Substitutions in a Minibinder Against Flavodoxin

The target was flavodoxin: MTGIFFGSTTGTTESVANQIAQELGISSTDIHNVSETPVEATDKYDCLLLGSSTWGCGELQDDWYDFIKSLKSQNLNGKKVGIFGCGDSESYPDTFCDAVGLIYDELSENGCNFIGSFEPKDYTVTDSLICKNGKFVGLAIDDCNESSQKVSERIHEWCNLIKKEIE

The starting binder was: SAEEFLEWRKDWLIDHKRKIVEEARKYGGNPPEKIQKLLEAAQRDYEELLIVLKRHGFDDLIPQLVEAFNSF

Predicted complex (target, then binder):
């Protein structure tokens, strides 16, 4: 079973989470806002998809700080973890989607298997915390600077990638 | 603490906007599109920070943010 856990203040990351769920056939009951969800809800899933927007200063969405601390204390051994997030590459190039890289770093010793890493193509910023060894460690959405069609294409392509890795 | 962290974000955002406005003034009343986009992004971050501060009830930080961010 796959669960989606997202933090969203103004709704952009929630919209991405809902599109991922639609692509993967995930029930709305398996989509969780971290602001109102206890960390123990992660226990029933073999695969976690974790979503956060990035502030201009490069920090996680607000509700993620308490949730990530609780999640870091969990043993995630054998779970698959995919990460997604939103940023603004033109306005905040130095911190573009840093939240994805921060979540990755925080969970790096928890025994989970990260999925959804890919070589970025057609991105203008590839050197923020999301990029490790030439690959993005999760999905980066640049909705202020890309058309809704391009955003949907990136979500679709990422979902096809992780479908193979979930199996 | 959460209050200290959000106070740091407030100070960062105010300083960030101040720098953008100072750069914009070099072009008079017609800054390039890149600078206009930077101002729009700062405005979005300001509106989001207001939402977060209201959720936490940090009454002292809200007027500090509103007054300083809108002063330039």
């Amino acid at each position: 079973m796959t669960g989606i856990f997202f933090g969203s203040t103004t709704g952009t990351t929630e919209s991405v989470a809902n599109q991922i769920a639609q692509e993967l056939g995930i029930s709305s009951t398996d989509i969780h806002n971290v602001s109102e969800t206890p960390v123990e809800a992660t226990d029933k899933y073999d695969c976690l998809l974790l979503g956060s927007s990035t502030w201009g200063c490069g920090e996680l969405q607000d509700d993620w700080y308490d949730f990530i601390k609780s999640l870091k204390s969990q043993n995630l051994n054998g779970k698959k973890v995919g990460i997604f997030g939103c940023g603004d590459s033109e306005s905040y190039p130095d911190t573009f989607c840093d939240a994805v890289g921060l979540i990755y770093d925080e969970l790096s010793e928890n025994g989970c298997n990260f999925i959804g890493s890919f070589e970025p193509k057609d991105y203008t910023v590839t050197d923020s915390l999301i990029c490790k060894n030439g690959k993005f460690v999760g999905l980066a959405i640049d909705d202020c600077n890309e058309s809704s069609q391009k955003v949907s294409e990136r979500i679709h392509e990422w979902c096809n990638l992780i479908k193979k890795e979930i199996e | 603490s959460a209050e200290e962290f959000l106070e740091w974000r407030k100070d960062w955002l105010i300083d960030h906007k101040r720098k953008i406005v100072e750069e914009a003034r070099k072009y008079g009343g017609n800054p390039p599109e890149k600078i206009q986009k930077l101002l729009e992004a700062a405005q979005r971050d300001y509106e989001e920070l207001l939402i977060v501060l209201k959720r936490h009830g940090f009454d002292d930080l809200i007027p500090q943010l509103v007054e300083a961010f809108n002063s330039f």

All structures and effects on binding described here were computed, and none was measured.

Round 1 put tyrosine in place of Lys37 and tryptophan in place of Ala41, both in the binder's second helix. Lys37 had formed a salt bridge with target Glu90 and a backbone hydrogen bond to Ser91, while Ala41 lay against target Tyr92. Per the model, the pair probably impaired recognition severely, and the starting design remained the baseline. No reliable binding arrangement emerged, so the cause was uncertain.

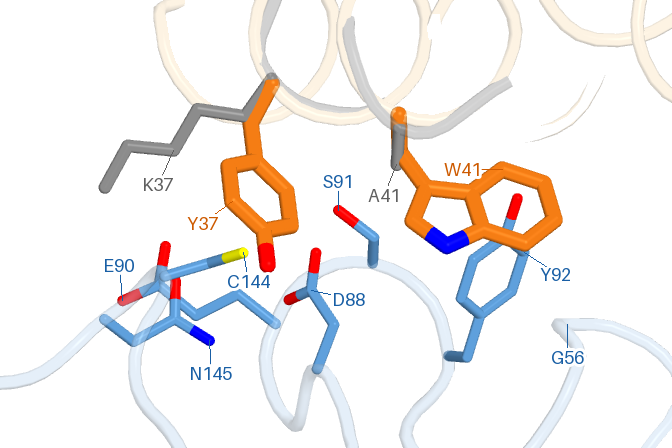
Tyrosine at 37 and tryptophan at 41, overlaid on the earlier pose near target Glu90, Ser91 and Tyr92, with old side chains gray, new ones orange and target residues blue. Each close-up shows one of several predicted models, with close polar atoms joined by dashes; only those that persist from model to model count as bonds in the text.

Round 2 tried glutamate in place of His56, a second-helix residue hydrogen-bonded to target Asp62. Predicted binding went down sharply, and the baseline stood. The variant could not be placed with confidence, plausibly because its new negative charge faced target Asp62 and Asp63.

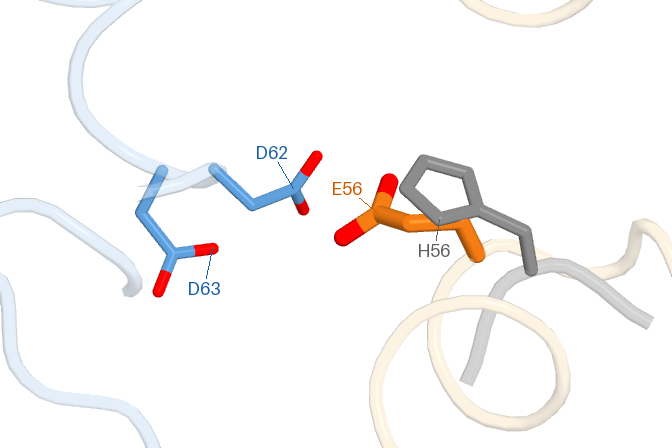
Glutamate at 56, overlaid on the earlier pose near target Asp62 and Asp63.

Round 3 combined isoleucine in place of Ala41 with asparagine in place of Asp45. Both original residues touched target Tyr92, and Asp45 hydrogen-bonded to it and to the backbone of target Gly56. In the prediction, the variant seemed to bind far less strongly than the baseline, and it was dropped. Without a dependable structure, crowding at 41 could not be distinguished from altered hydrogen bonding at 45.

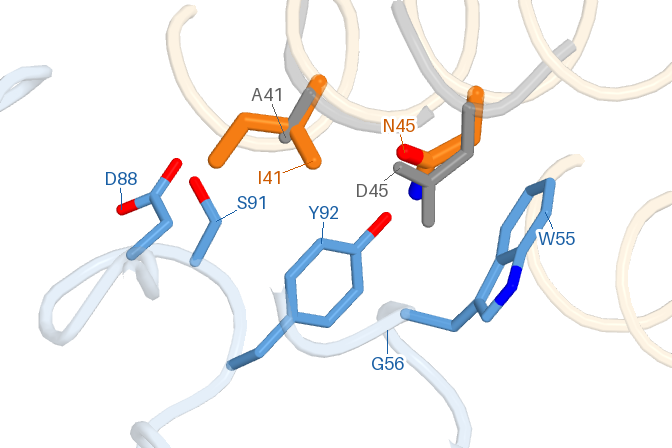
Isoleucine at 41 and asparagine at 45, overlaid on the earlier pose near target Gly56 and Tyr92.

Round 4 put arginine in place of His56, the hydrogen-bond partner of target Asp62. Following this substitution, the binder was predicted to bind much more strongly, and it became the baseline. Arg56 lay against target Asp62, hydrogen-bonded to its backbone and formed salt bridges with both Asp62 and Asp66. Binder Ser1 and Ala2 also gained contact with target Tyr65. A long, positive side chain probably suited this acidic patch, consistent with the opposite result for glutamate.

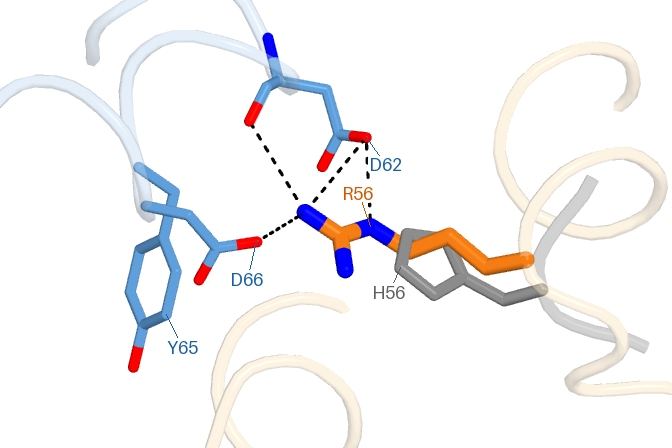
Arginine at 56, with target Asp62, Tyr65 and Asp66.

Round 5 tested tyrosine in place of Lys37 alone, replacing the salt-bridge partner of target Glu90. The computed outcome was negative for binding, and lysine stayed. Tyr37 rested on target Glu90 and hydrogen-bonded to Asp88 and Asn145, but these neutral contacts apparently did not repay the lost charge pair.

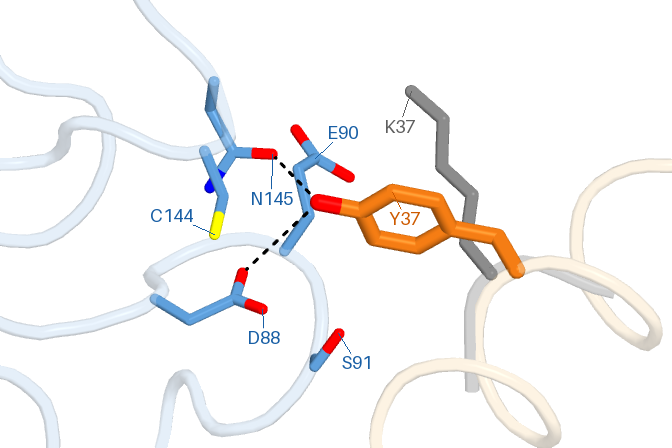
Tyrosine at 37, with target Asp88, Glu90 and Asn145.

Round 6 introduced lysine in place of both Ala41, which touched target Tyr92, and Arg55, which paired with target Asp63. According to the prediction, the binder became worse at holding the target, and neither change was kept. Lys55 preserved the salt bridge, and Lys41 reached target Asp88, Ser91 and Tyr92. However, binder Arg44 lost its bridge to Asp88 and binder Asp45 its bond to Gly56, suggesting that bulk at 41 disturbed its neighbors.

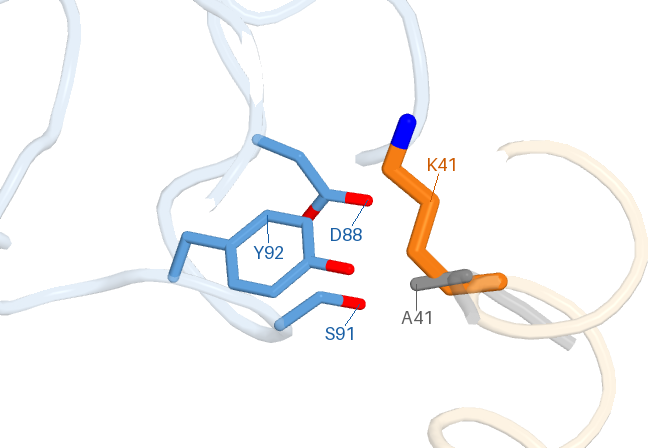
Lysine at 41, with target Asp88, Ser91 and Tyr92.

Round 7 put asparagine in place of Leu38, which lay on target Ser91, and phenylalanine in place of Asp45, which bonded to target Gly56 and Tyr92. Per the model, recognition was probably left about intact, and the baseline was retained. Asn38 only grazed the target, while Phe45 settled against target Trp55, Gly56 and Cys57. Nonpolar packing may have compensated for the lost hydrogen bonds.

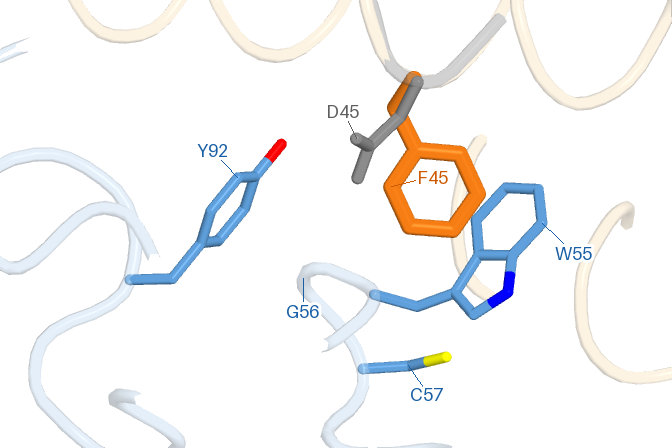
Phenylalanine at 45, with target Trp55, Gly56, Cys57 and Tyr92.

Round 8 used alanine in place of Arg9 and methionine in place of Arg56. From the first helix, Arg9 had covered target Trp55 and Cys57, while Arg56 bridged target Asp62 and Asp66. Modelled binding fell steeply, and both arginines stayed. No trustworthy complex was obtained; lost packing at 9, lost charge at 56, or both could have been responsible.

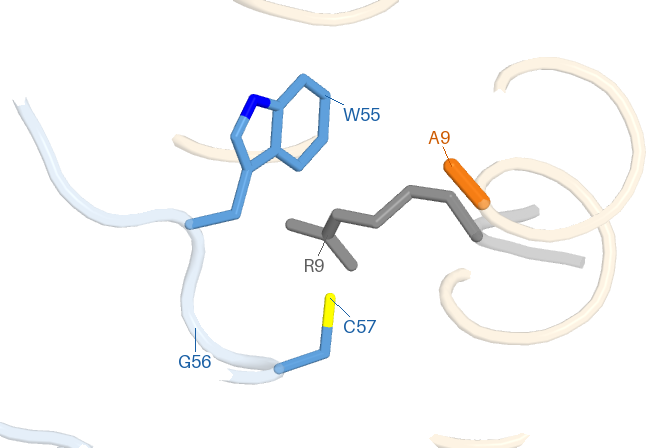
Alanine at 9, with target Trp55, Gly56 and Cys57.

Round 9 tried phenylalanine in place of Leu6, a first-helix residue that just brushed target Asp62. The modelled variant seemed to bind less strongly than the baseline and was set aside. The ring made no closer contact, while binder Ser1 and Ala2 left target Tyr65 and binder Ile51 left target Thr9. The added bulk may have shifted how the helices sat.

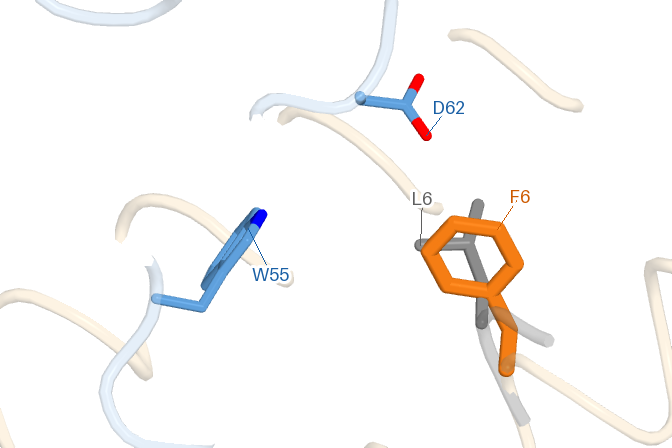
Phenylalanine at 6, with target Trp55 and Asp62.

Round 10 put tyrosine in place of both Phe5, which touched target Glu59 and Tyr65, and Trp8, which touched target Cys57. Following these substitutions, the binder was expected to bind more weakly, and the baseline held. Tyr5 kept the same partners, but Tyr8 made no lasting contact, so the smaller ring at 8 was a possible cause.

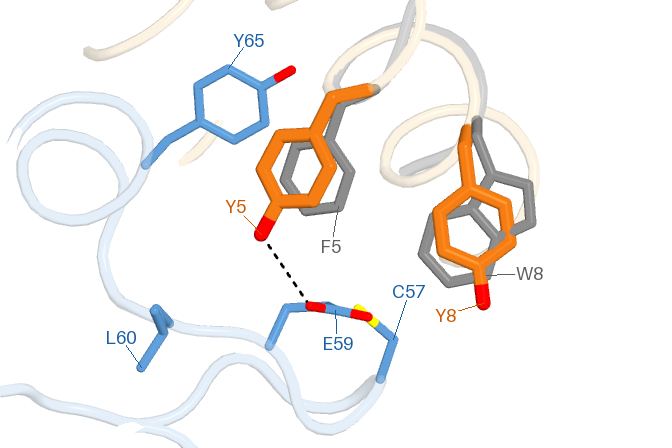
Tyrosines at 5 and 8, with target Cys57, Glu59 and Tyr65.

Round 11 combined tryptophan in place of Arg9, which lay on target Trp55 and Cys57, with valine in place of Arg44, the salt-bridge partner of target Asp88. The computed outcome was strongly negative for binding, and the pair was discarded. Trp9 retained the old contacts and added target Gly56, but Val44 did not engage the target. The missing salt bridge may have outweighed any added packing.

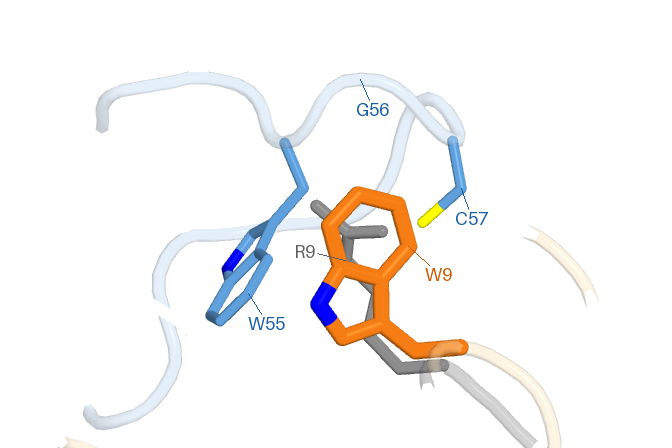
Tryptophan at 9, with target Trp55, Gly56 and Cys57.

Round 12 put isoleucine in place of Leu49, which met target Trp55 from the second helix. According to the prediction, the binder was about as good at holding the target as before, and leucine stayed. Ile49 touched the same ring, suggesting that either nonpolar shape served.

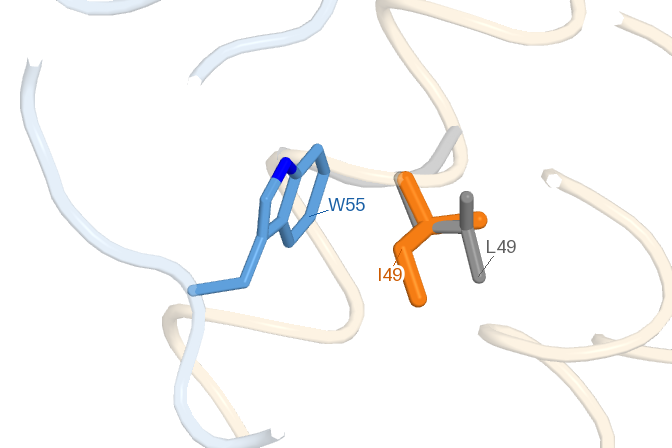
Isoleucine at 49, with target Trp55.

Round 13 tried aspartate in place of Glu48, which hydrogen-bonded to target Thr9 and lay against Thr9 and Thr10. Per the model, this probably impaired recognition greatly, and it was not adopted. Asp48 still touched Thr9 but lost the hydrogen bond and the Thr10 contact, and the binder's first two residues left target Tyr65. Since the charge was unchanged, reach probably mattered: aspartate is one methylene group shorter.

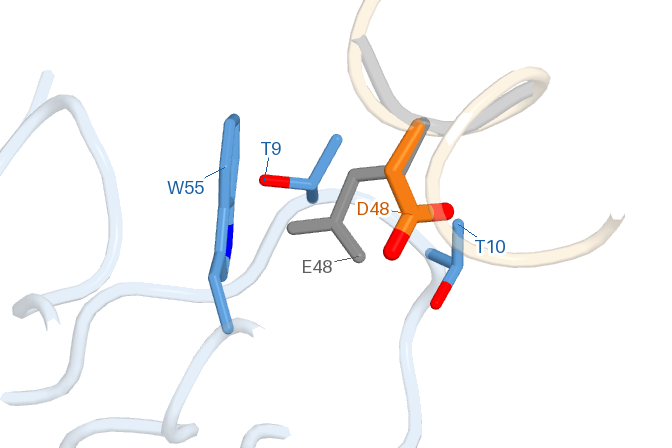
Aspartate at 48, with target Thr9, Thr10 and Trp55.

Round 14 put threonine in place of Val52, which touched target Trp55 and Asp62, and histidine in place of Arg56, which bridged target Asp62 and Asp66. Predicted binding dropped a long way, leaving the baseline unchanged. Thr52 lost contact with Trp55, and His56 offered only a hydrogen bond to Asp62. Undoing round 4 probably explained much of the decline, though threonine's share was unknown.

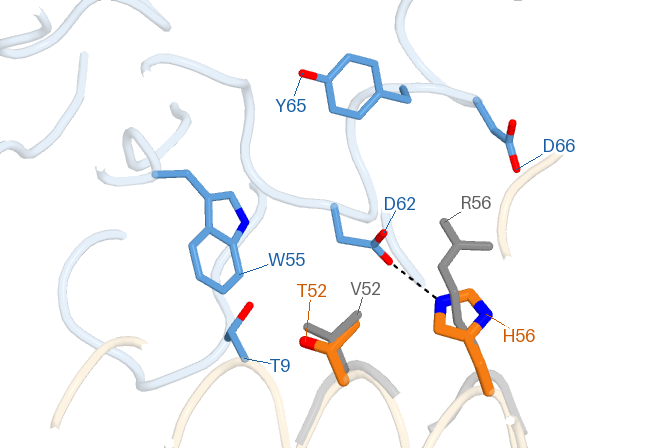
Threonine at 52 and histidine at 56, with target Trp55, Asp62 and Asp66.

Round 15 tested asparagine in place of Arg44, the partner of target Asp88. In the computation, the variant seemed to bind less strongly than the baseline, so arginine remained. The short, neutral Asn44 found no stable contact. This single substitution supported the inference from round 11 that the salt bridge contributed.

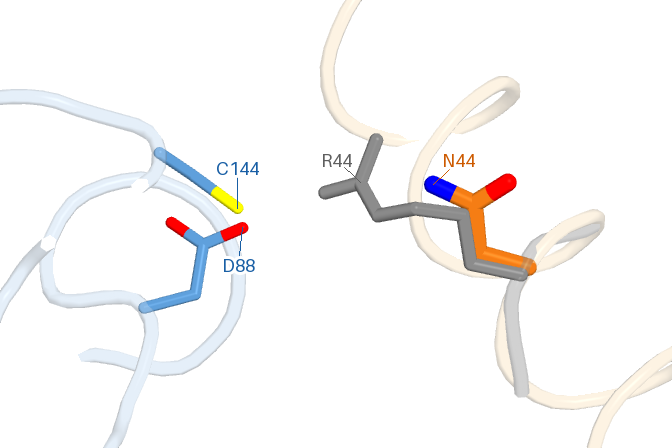
Asparagine at 44, with target Asp88 and Cys144.

Round 16 used lysine in place of Ser1, which made a backbone hydrogen bond to target Tyr65, and tyrosine in place of Trp12, which covered target Gly56 and Cys57. Following these substitutions, predicted binding was much weaker, and neither was kept. Lys1 made no consistent contact, and Tyr12 touched only Cys57. Binder Asp45 also lost its bond to Gly56, and Arg56 its bridge to target Asp66, suggesting a wider loosening.

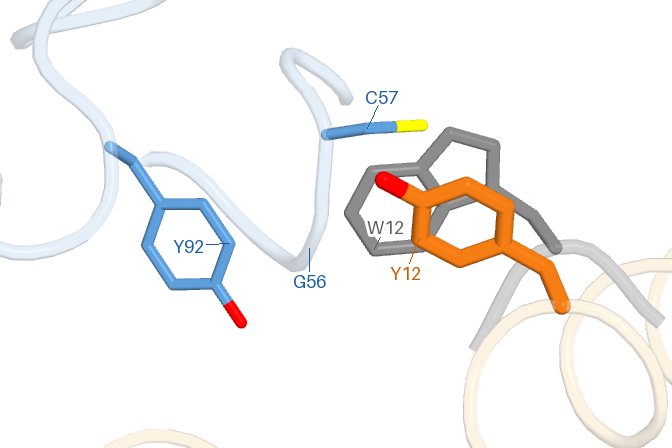
Tyrosine at 12, with target Gly56, Cys57 and Tyr92.

Round 17 put arginine in place of Phe5, which lay on target Glu59 and Tyr65, and glutamine in place of Arg9, which lay on target Trp55 and Cys57. The computed outcome was strongly positive for binding, and the variant became the baseline. Arg5 kept the Tyr65 contact and formed a salt bridge with target Asp62, while Gln9 kept both old partners and added Glu59. Binder Trp8, Trp12 and Asp45 gained contacts with target Glu59, Tyr92 and Trp55, respectively, although Ser1 and Ala2 let go of Tyr65. Positive charge was perhaps better placed at 5 than at 9, but neither substitution was tested alone.

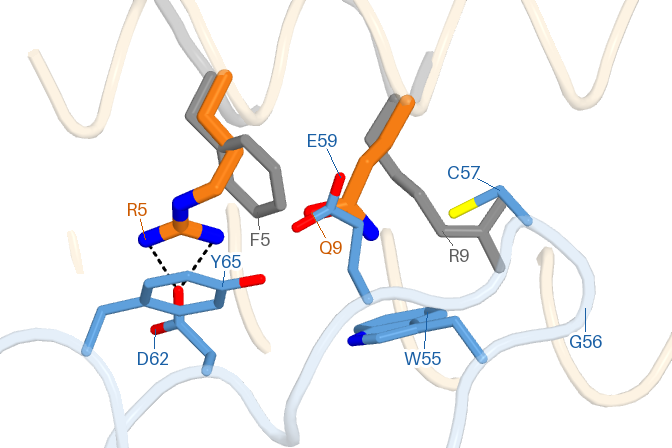
Arginine at 5 and glutamine at 9, with target Trp55, Cys57, Glu59, Asp62 and Tyr65.

Round 18 combined arginine in place of Glu40, which had no regular target contact, with valine in place of Ala41, which touched target Tyr92 and made a backbone hydrogen bond to it. According to the prediction, the binder held the target less well, and the baseline stood. Arg40 stayed unengaged, while Val41 met target Ser91 and Tyr92 without the hydrogen bond. Among other shifts, binder Asp45 lost its bond to target Gly56, so crowding at 41 was again plausible.

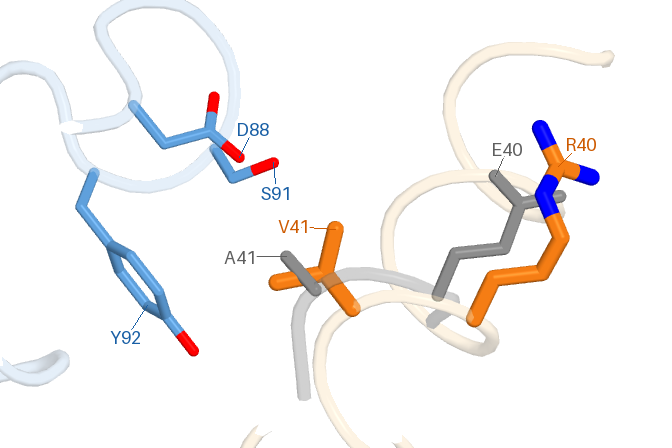
Arginine at 40 and valine at 41, with target Asp88, Ser91 and Tyr92.

The best design came from round 17 and carried arginine in place of Phe5, glutamine in place of Arg9 and arginine in place of His56. Its interface was modelled with confidence, and it was predicted to bind far better than the starting binder.

Its sequence was: SAEERLEWQKDWLIDHKRKIVEEARKYGGNPPEKIQKLLEAAQRDYEELLIVLKRRGFDDLIPQLVEAFNSF

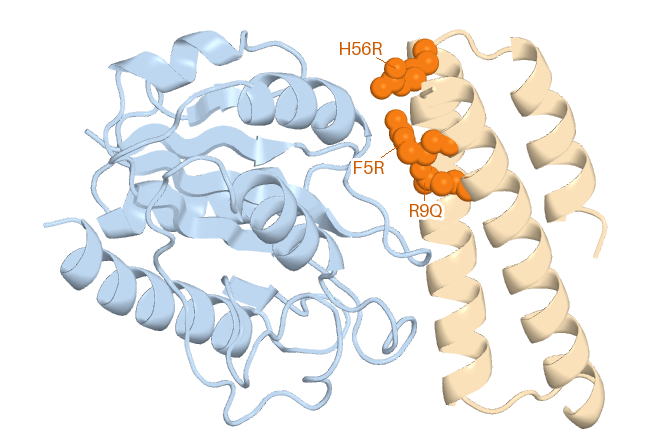
The final complex, with the target pale blue, the binder pale orange and side chains that differ from the start as orange spheres.

Overall, the predictions favored long, positive side chains facing flavodoxin's acidic residues: binder Arg56 at Asp62 and Asp66, Arg44 at Asp88, Lys37 at Glu90 and, together with Gln9, Arg5 at Asp62. Between these charge pairs, they favored covering target Trp55, Gly56 and Cys57 with tryptophans at 8 and 12 and nonpolar residues at 49 and 52, although the evidence for 8, 12 and 52 came from paired substitutions. Position 48 did better with glutamate, long enough to hydrogen-bond to target Thr9. Position 49 accepted isoleucine, and 45 accepted phenylalanine alongside asparagine at 38.

The predictions disfavored an acidic or neutral residue at 56, loss of charge at 37 or 44, a shorter acid at 48 and phenylalanine at 6. Every variant that enlarged Ala41 also fared worse, always with a second substitution present, so a small residue beside target Tyr92 remained the safer choice.